Changes to a nanobody against a bacterial PqqD family protein

The target is a PqqD family protein from bacteria, with the sequence: MNKRYKGEEKMINMYGIVPRPCVLSETDSDGKIVLLKPKFKSAFTLKFLAPLSRHKDYKIHLDEVGSAIWKRIDGKMNTGKIAEEISREFGDNVDPVFERVGTFIQQLKYAKLIEY

The starting nanobody, numbered sequentially along its chain rather than by an antibody scheme: DVQLVESGGGLVQAGGSLGLSCAASGTISKFFSMGWYRQAPGKQREMVATSLGERMTIYADSAKGRFTISRDNAKNTVYLQMNSLKPEDTAVYYCNYVLLRNEDDADEYWGQGTQVTVSS

Co-folded model of the target and the binder:
Amino acid sequence: MNKRYKGEEKMINMYGIVPRPCVLSETDSDGKIVLLKPKFKSAFTLKFLAPLSRHKDYKIHLDEVGSAIWKRIDGKMNTGKIAEEISREFGDNVDPVFERVGTFIQQLKYAKLIEY
Amino acid sequence: DVQLVESGGGLVQAGGSLGLSCAASGTISKFFSMGWYRQAPGKQREMVATSLGERMTIYADSAKGRFTISRDNAKNTVYLQMNSLKPEDTAVYYCNYVLLRNEDDADEYWGQGTQVTVSS
Repeated sequence: MNKRYKGEEKMINMYGIVPRPCVLSETDSDGKIVLLKPKFKSAFTLKFLAPLSRHKDYKIHLDEVGSAIWKRIDGKMNTGKIAEEISREFGDNVDPVFERVGTFIQQLKYAKLIEY
Repeated sequence: DVQLVESGGGLVQAGGSLGLSCAASGTISKFFSMGWYRQAPGKQREMVATSLGERMTIYADSAKGRFTISRDNAKNTVYLQMNSLKPEDTAVYYCNYVLLRNEDDADEYWGQGTQVTVSS
């Protein structure tokens, strides 16, 4: 009963989610996004020890689709709209697009790379 | 209960190649992270390569350009292809899997480790 509407409810919730980046990023030579995640977990370590450390950031390399999604994560575009644009850009290669974009957004949030 | 089994370690000459694999047994799950760490004698365990979902990968600087991580979600298996091996790559290699239980909670699993020795 409730299960047959789960996909529609999840998709509607995506239009209410407006993600924003929590980390800096750069673009590699292939035009793909590289995320820069700090290695240090505590504010004390970041404030007082990071200048002395050689291991400041993890570099997280996104594939082509992930890079396209990240470029639209700006604190202004909702996740449903992002999925629509990704569908137009990549076509059937990303189907089911709402599920796949939603999953990627959840993975980014878990890794503390975005917030919403 | 999940058990991770590594395979593919061994002795190889510098410049050579070696492929590692790690398979998860037990409950079928969609793991968030599947990756490889290593620990050389007298050193702390360090990340080598990690696959986060299908779209994100992390490589240590020492591995970038030489190592390739890949995963097969249907088999809950992660692979590490290591090329252009150097004596400095000698270490015990461990696989590490992370399963998300919900947005704020996760389970972490480690393998027993497999020895990779690169001779000059």

Every structure and binding effect described here is computed, not measured.

The first mutant carries Phe32→Met in CDR1 and Met56→Lys in CDR2, and is predicted to associate with the target far less readily than the parent sequence, here the starting nanobody. In the parent, Phe32 rests against target Gln107 and Tyr110, while Met56 sits among target Ile60, Leu62, Phe104 and Leu108. The mutant has no reliable pose. A charged lysine in that hydrophobic cluster is a plausible cause, though the lost ring at 32 may contribute.

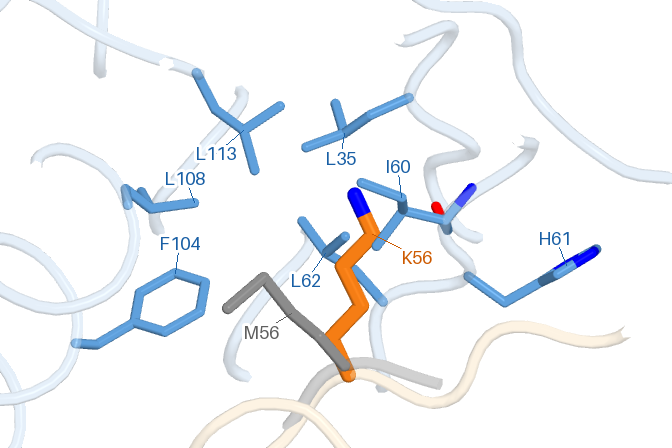
Met56→Lys overlaid on the parent's pose near target Ile60, Leu62, Phe104 and Leu108, with the old side chain gray, the new one orange and target residues blue. Each close-up shows one of several predicted models, with close polar atoms joined by dashes; the discussion ignores those that don't recur across predictions.

Next come Met56→Leu and Ile58→Pro, both in CDR2. All told, this mutant is predicted to bind much more weakly. The parent's Ile58 lies against Tyr58 and Ile60 on a target strand, and the mutant finds no settled position. Proline may distort the backbone next to binder Thr57, which hydrogen-bonds main chain to main chain with target His61.

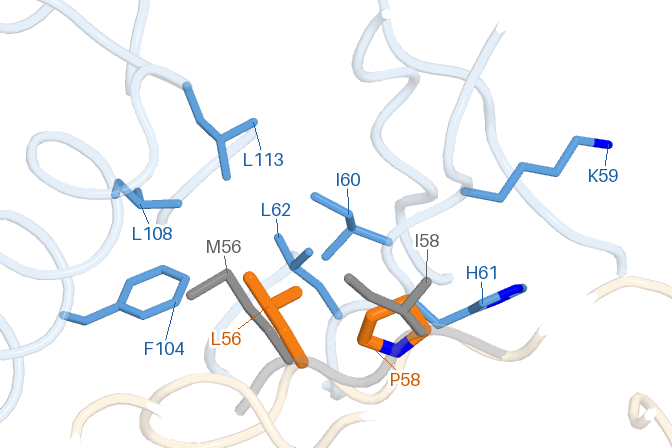
Met56→Leu and Ile58→Pro overlaid on the parent's pose beside target Ile60, His61, Leu62 and Phe104.

For the mutant with Phe32→Met, Arg55→Tyr and Thr57→Asp, predicted affinity falls steeply. The parent's Arg55, in CDR2, forms both a backbone hydrogen bond and a salt bridge with target Asp63, and presses against target Val65, Gly66 and Phe104. No dependable complex emerges. Tyrosine cannot make the salt bridge, and the new aspartate might repel target Asp63, but the effects cannot be separated.

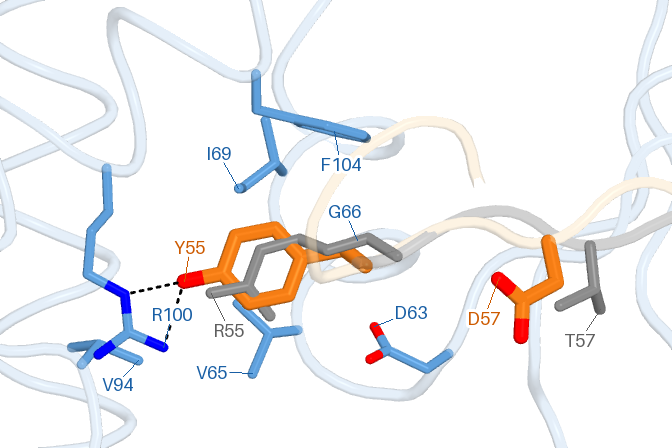
Arg55→Tyr and Thr57→Asp with target Asp63, Val65, Arg100 and Phe104.

Met56→Leu returns, paired with Asn102→Thr in CDR3, and the mutant is expected to associate far less readily than the parent. Its placement is uncertain. Since Asn102 has no steady target contact to lose, suspicion falls on position 56. Leucine is hydrophobic too, but its branched shape may fit the target's cluster less well than flexible methionine.

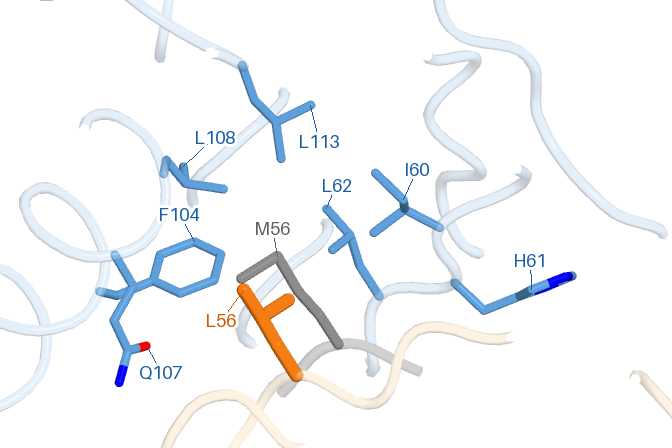
Met56→Leu among target Ile60, Leu62, Phe104 and Leu108.

Phe32→Val, Leu52→Lys in CDR2 and Asp105→Tyr in CDR3 together give much weaker predicted binding. Val32 loses the phenylalanine's contacts, Lys52 only grazes target Gln107, and position 105 has no lasting contact before or after. The nanobody shifts, bringing its Phe31 against target Gln107 and its Glu54 into a salt bridge with target Arg100. However, binder Met47 and Ile58 leave target Tyr58, and binder Lys64 loses its hydrogen bond to target His61. The gains apparently do not make up for the losses.

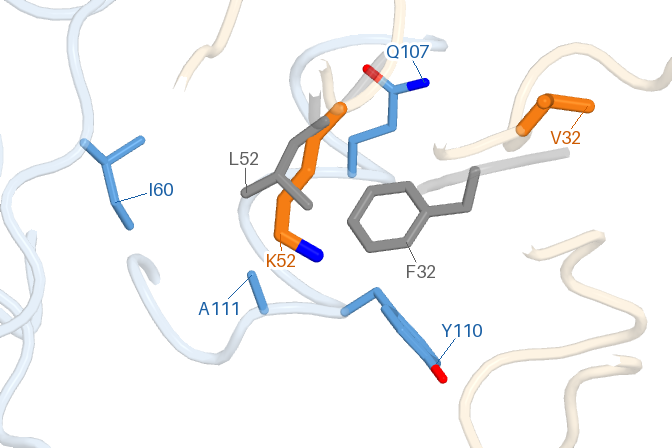
Phe32→Val and Leu52→Lys near target Ile60, Gln107, Tyr110 and Ala111.

With Gly53→Arg and Thr57→Tyr, both in CDR2, computed affinity drops far below the parent's. Gly53 only brushes target Gln107, and Thr57 binds target His61 through its backbone, which tyrosine could also do. The mutant has no trustworthy pose, and the old contacts do not explain why. The loop may need glycine's small size or backbone freedom.

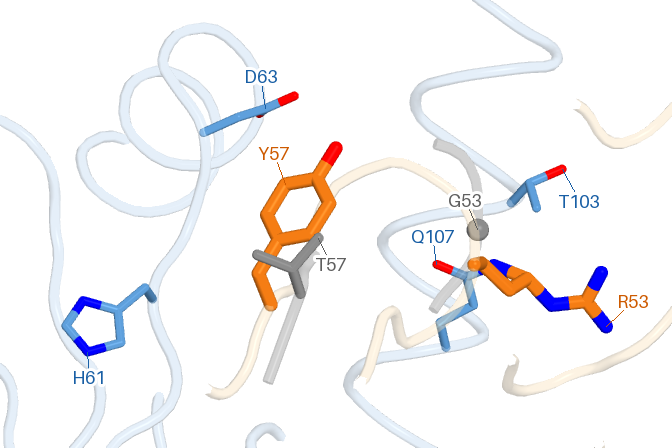
Gly53→Arg and Thr57→Tyr with target His61, Asp63, Thr103 and Gln107.

The Arg55→Glu, Ile58→Phe mutant is predicted to associate much less readily, and cannot be placed with confidence. Glutamate removes the parent's like-charge pairing with target Arg100, but puts an acid where the salt bridge to target Asp63 forms, probably a poor trade. The bulkier ring at 58 may also disturb packing against the target strand.

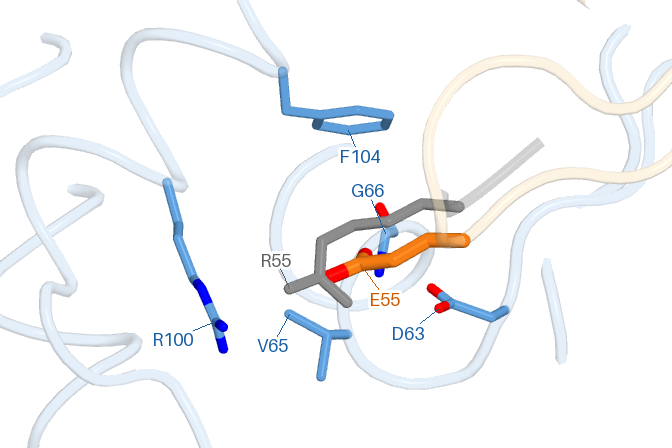
Arg55→Glu overlaid on the parent's pose near target Asp63, Val65, Arg100 and Phe104.

Gly53→Arg is tried again, now with Ile58→Ala. Overall, modelled binding is far weaker, with no well-defined complex. Alanine is probably too short to cover target Tyr58 and Ile60 as isoleucine does, although the arginine could be responsible instead.

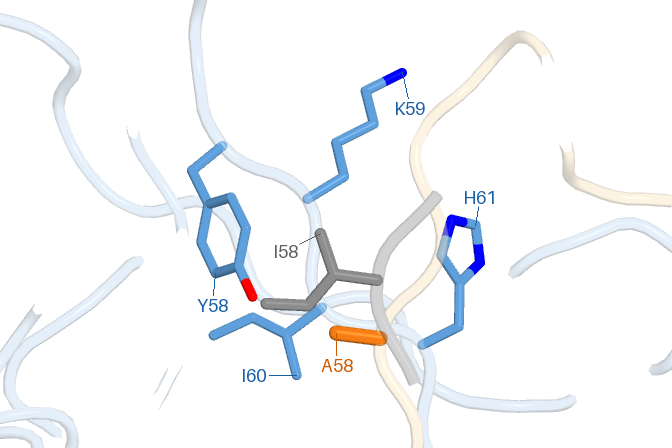
Ile58→Ala beside target Tyr58, Lys59, Ile60 and His61.

For Arg55→Tyr and Ile58→Tyr combined with Leu100→Ser in CDR3, predicted affinity falls sharply. No reliable pose is found. The changes remove the charge that pairs with target Asp63, enlarge the side chain against target Ile60, and swap the leucine lying on target Tyr110 for a small polar residue. Any of these could matter.

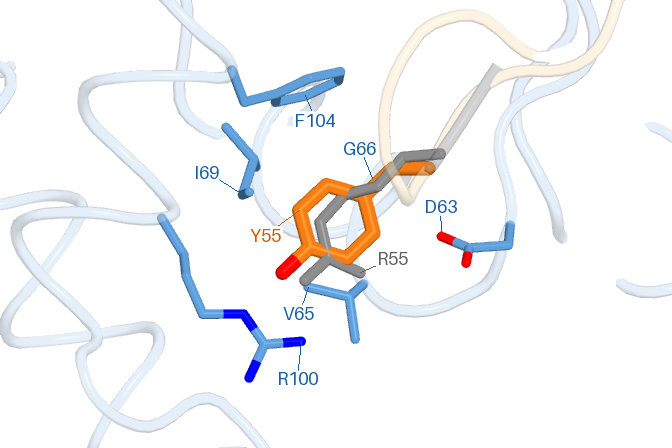
Arg55→Tyr with target Asp63, Val65, Gly66, Arg100 and Phe104.

The next mutant has Leu52→Phe and, in CDR3, Glu103→Asp. It is expected to associate far less readily than the parent. Leu52 has no steady contact, whereas Phe52 meets target Phe104 and Gln107. Glu103 skims target Lys109 and Tyr110, whereas Asp103 makes a backbone hydrogen bond to target Gln106. The pose moves and binder Lys64 loses its bond to target His61, but these contacts hardly account for so large a decline.

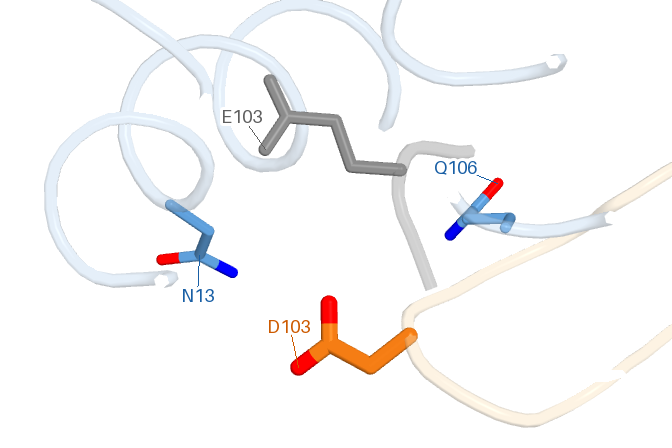
Glu103→Asp near target Asn13 and Gln106, with the parent overlaid on the mutant's pose.

Taken together, Phe32→Met, Arg55→Ser and Ile58→Val weaken predicted binding greatly. All three side chains do less in a shifted pose. Met32 just reaches target Gln107, Val58 keeps target Ile60 but loses Tyr58, and Ser55 merely brushes target Asp63 and Val65, without the arginine's salt bridge or backbone bond. A new salt bridge from binder Glu54 to target Arg100 is evidently not enough.

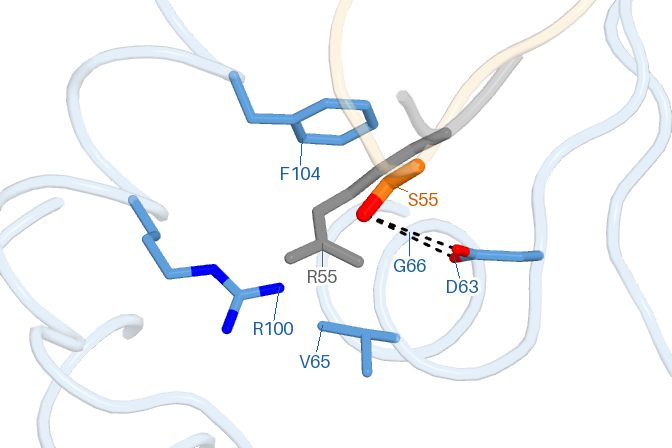
Arg55→Ser with target Asp63, Val65, Gly66, Arg100 and Phe104.

For the mutant with Phe32→Tyr and Ser33→Tyr in CDR1 and Glu108→Asp in CDR3, predicted affinity rises. Tyr32 gives up the contacts with target Gln107 and Tyr110, Tyr33 lightly touches target Tyr110 and Ala111 where serine has no steady contact, and position 108 remains without a regular partner. The clearest gain is at unchanged binder Phe31, which now lies against target Gln106, Gln107 and Tyr110, while binder Lys64 loses its hydrogen bond to target His61. CDR1 seems to rearrange so that a neighboring ring covers this helix, though no single change can be credited. This mutant becomes the parent sequence.

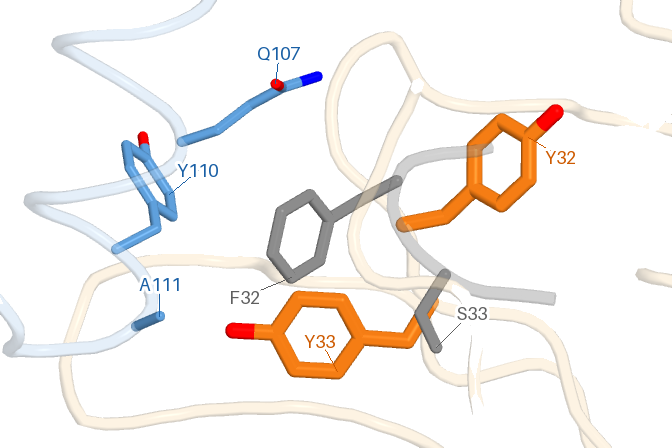
Phe32→Tyr and Ser33→Tyr near target Gln107, Tyr110 and Ala111.

With Tyr33→Phe and Leu100→Ile, the nanobody is predicted to associate about as readily as the new parent. Phe33 makes glancing contact with target Phe44 and Gln107 instead of Tyr110 and Ala111. Ile100 keeps target Tyr110 and adds Phe44, and binder Met47, Val98 and Ala106 reach target Leu52, Phe48 and Phe44, respectively. Against this, binder Phe31 leaves target Gln107, binder Lys64 no longer rests on target His61, and the salt bridge from binder Asp104 to target Lys112 disappears. The exchanges appear to cancel, and the parent is kept.

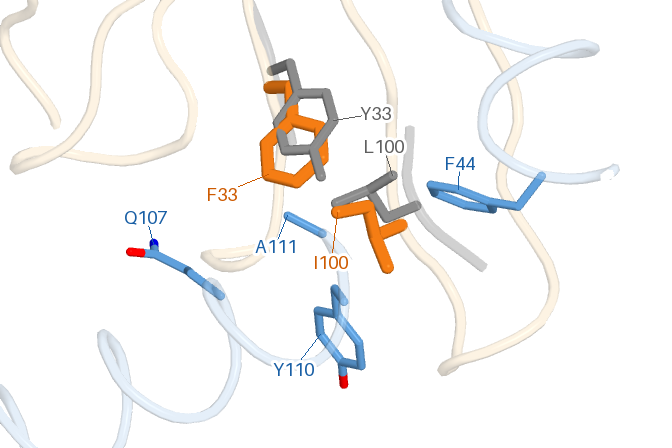
Tyr33→Phe and Leu100→Ile with target Phe44, Gln107, Tyr110 and Ala111.

Leu52→Tyr is paired with Met56→Asn, and all told the mutant is modelled as a much weaker binder. In this parent, Leu52 touches target Ile60, and Met56 contacts target Gln107 as well as the hydrophobic cluster. The mutant has no credible pose. Short, polar asparagine is a poor match for that cluster, and the tyrosine's own effect cannot be read from this pair.

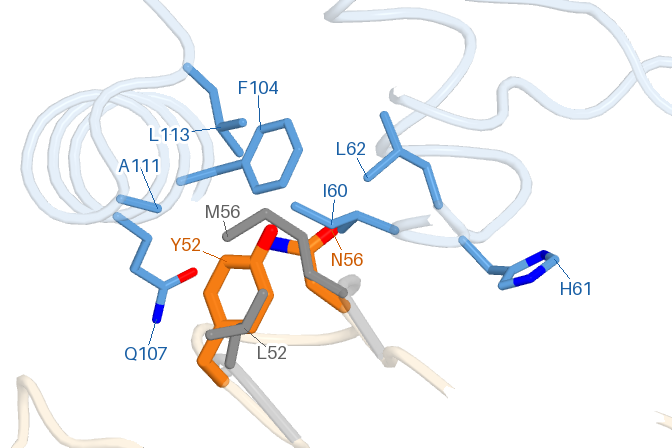
Leu52→Tyr and Met56→Asn overlaid on the parent's pose near target Ile60, Leu62, Phe104 and Gln107.

For Tyr33→Leu, Arg55→Tyr and Ile58→Phe, computed affinity falls a long way. In a shifted pose, Leu33 settles on target Phe44 and Phe58 adds target Leu49 to its Ile60 contact. Tyr55 keeps the arginine's backbone bond and packing, but not its salt bridge to target Asp63. Elsewhere, binder Lys30 pairs with target Glu99, and binder Tyr37 and Met47 reach target Phe48 and Leu52, while binder Leu52 leaves target Ile60 and binder Glu103 loses its salt bridge to target Lys109. The result suggests that filling the space at 55 is not sufficient, although much else moves too.

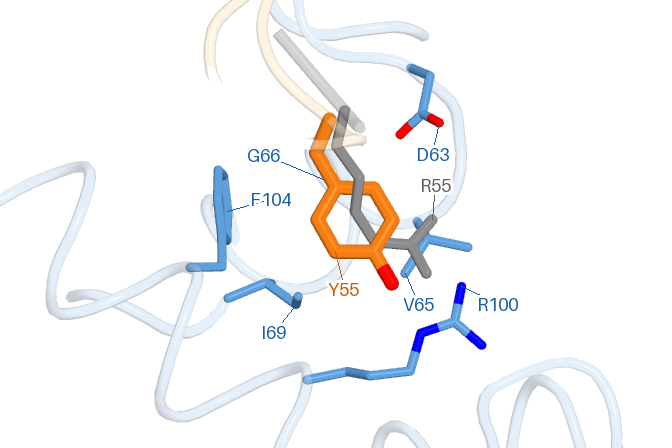
Arg55→Tyr beside target Asp63, Val65, Gly66, Arg100 and Phe104.

The CDR2 mutant with Leu52→Pro, Glu54→Leu and Tyr59→Pro is expected to associate far less readily, and its position is unresolved. In the parent, Leu52 contacts target Ile60, Glu54 forms a salt bridge with target Arg100, and Tyr59 grazes target Lys59 and His61. Leucine cannot keep the bridge, and two prolines may well deform the segment that pairs with the target strand.

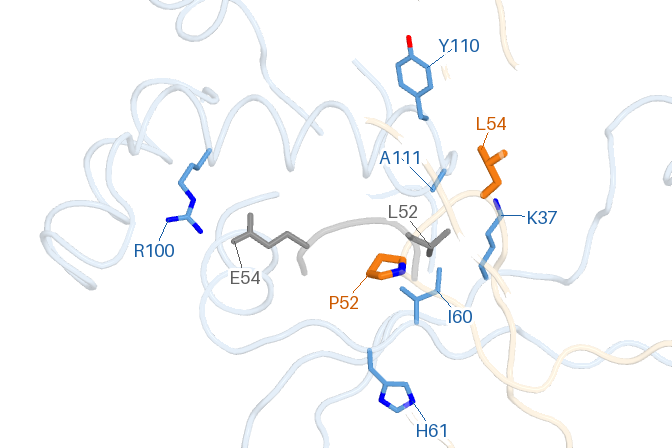
Leu52→Pro and Glu54→Leu overlaid on the parent's pose near target Ile60, Arg100 and Ala111.

Leu52→Tyr returns, now with Thr57→Phe. All told, this mutant is predicted to bind far more strongly. Tyr52 trades the contact with target Ile60 for packing against target Gln107 and Ala111, and hydrogen-bonds to the Gln107 backbone. Phe57 retains the main-chain bond to target His61 and adds packing on that residue. As the pose shifts, binder Lys30 meets target Thr103 and forms hydrogen bonds with target Gln106 and Gln107. Three contacts lapse, those of binder Met56, Lys64 and Glu103 with target Gln107, His61 and Lys109, respectively.

The two rings probably help by adding contact on both helix and strand while the CDR2 core stays intact, but neither is tested alone. The contrast with the earlier Tyr52 mutant points to Asn56 as the likely problem there. Both changes are carried into the parent sequence.

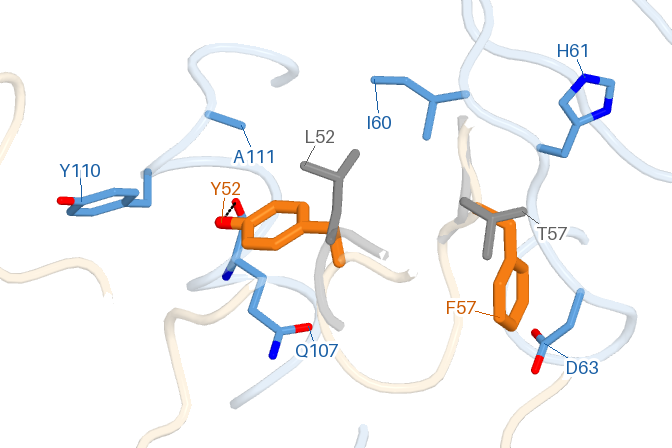
Leu52→Tyr and Thr57→Phe with target Ile60, His61, Gln107 and Ala111.

For the mutant with Gly53→Ser, Arg55→Lys and Leu100→Trp, predicted affinity drops far below the parent's, and no convincing pose remains. Lysine keeps the charge but lacks arginine's flat, multiply hydrogen-bonding head for target Asp63. Serine may constrain the loop near target Gln107, and tryptophan may be too large where Leu100 now fits against target Phe44 and Tyr110. The parent stands.

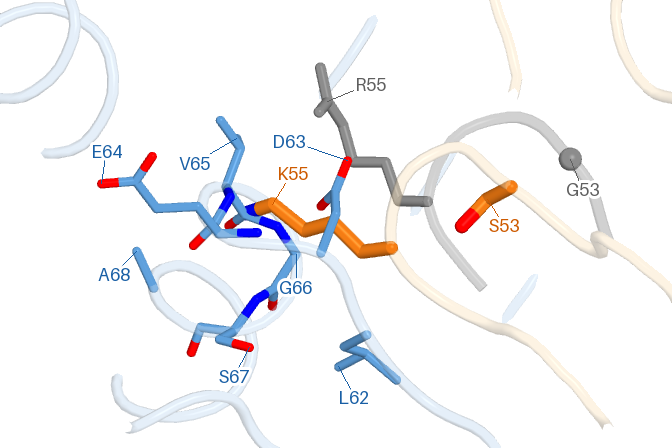
Gly53→Ser and Arg55→Lys overlaid on the parent's pose near target Asp63, Glu64, Val65 and Gly66.

The best design carries Phe32→Tyr, Ser33→Tyr, Leu52→Tyr, Thr57→Phe and Glu108→Asp. It has a confidently modelled interface and is predicted to bind far better than the starting nanobody.

Its sequence is: DVQLVESGGGLVQAGGSLGLSCAASGTISKFYYMGWYRQAPGKQREMVATSYGERMFIYADSAKGRFTISRDNAKNTVYLQMNSLKPEDTAVYYCNYVLLRNEDDADDYWGQGTQVTVSS

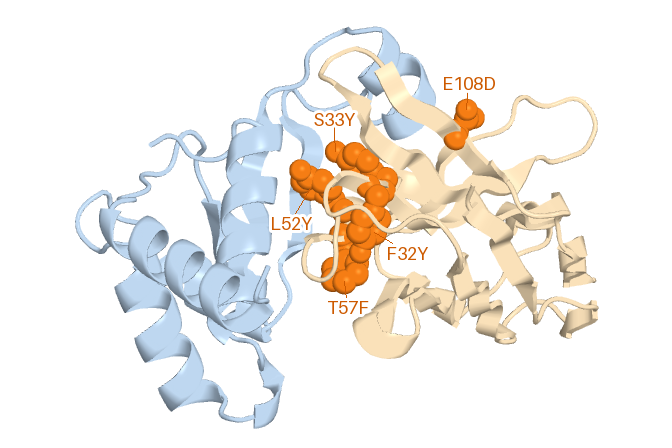
The final complex, with the target pale blue, the binder pale orange and side chains that differ from the start as orange spheres.

The predictions favor a binder whose CDR2 runs along the target strand, with backbone hydrogen bonds to target His61 and Asp63. They favor arginine at binder position 55 for target Asp63, methionine at 56 for the cluster of target Ile60, Leu62, Phe104 and Leu108, and isoleucine at 58 for target Tyr58 and Ile60. Around this core, the best design uses Glu54 to pair with target Arg100, Phe57 to cover target His61, and Tyr52 to pack and hydrogen-bond at target Gln107.

The target helix spanning Thr103 to Ala111 also takes polar contacts from binder Lys30 and an aromatic ring from binder Phe31. Target Phe44 and Tyr110 suit a medium aliphatic side chain at binder position 100, with binder Tyr33 also on Phe44, while binder Tyr37, Val98 and Asp108 surround target Phe48.

The predictions argue against replacing binder Gly53, Arg55, Met56 or Ile58, even with similar residues, against prolines in CDR2, and against serine or tryptophan at 100. Every mutant combines several changes, so these preferences remain inferences from recurring patterns.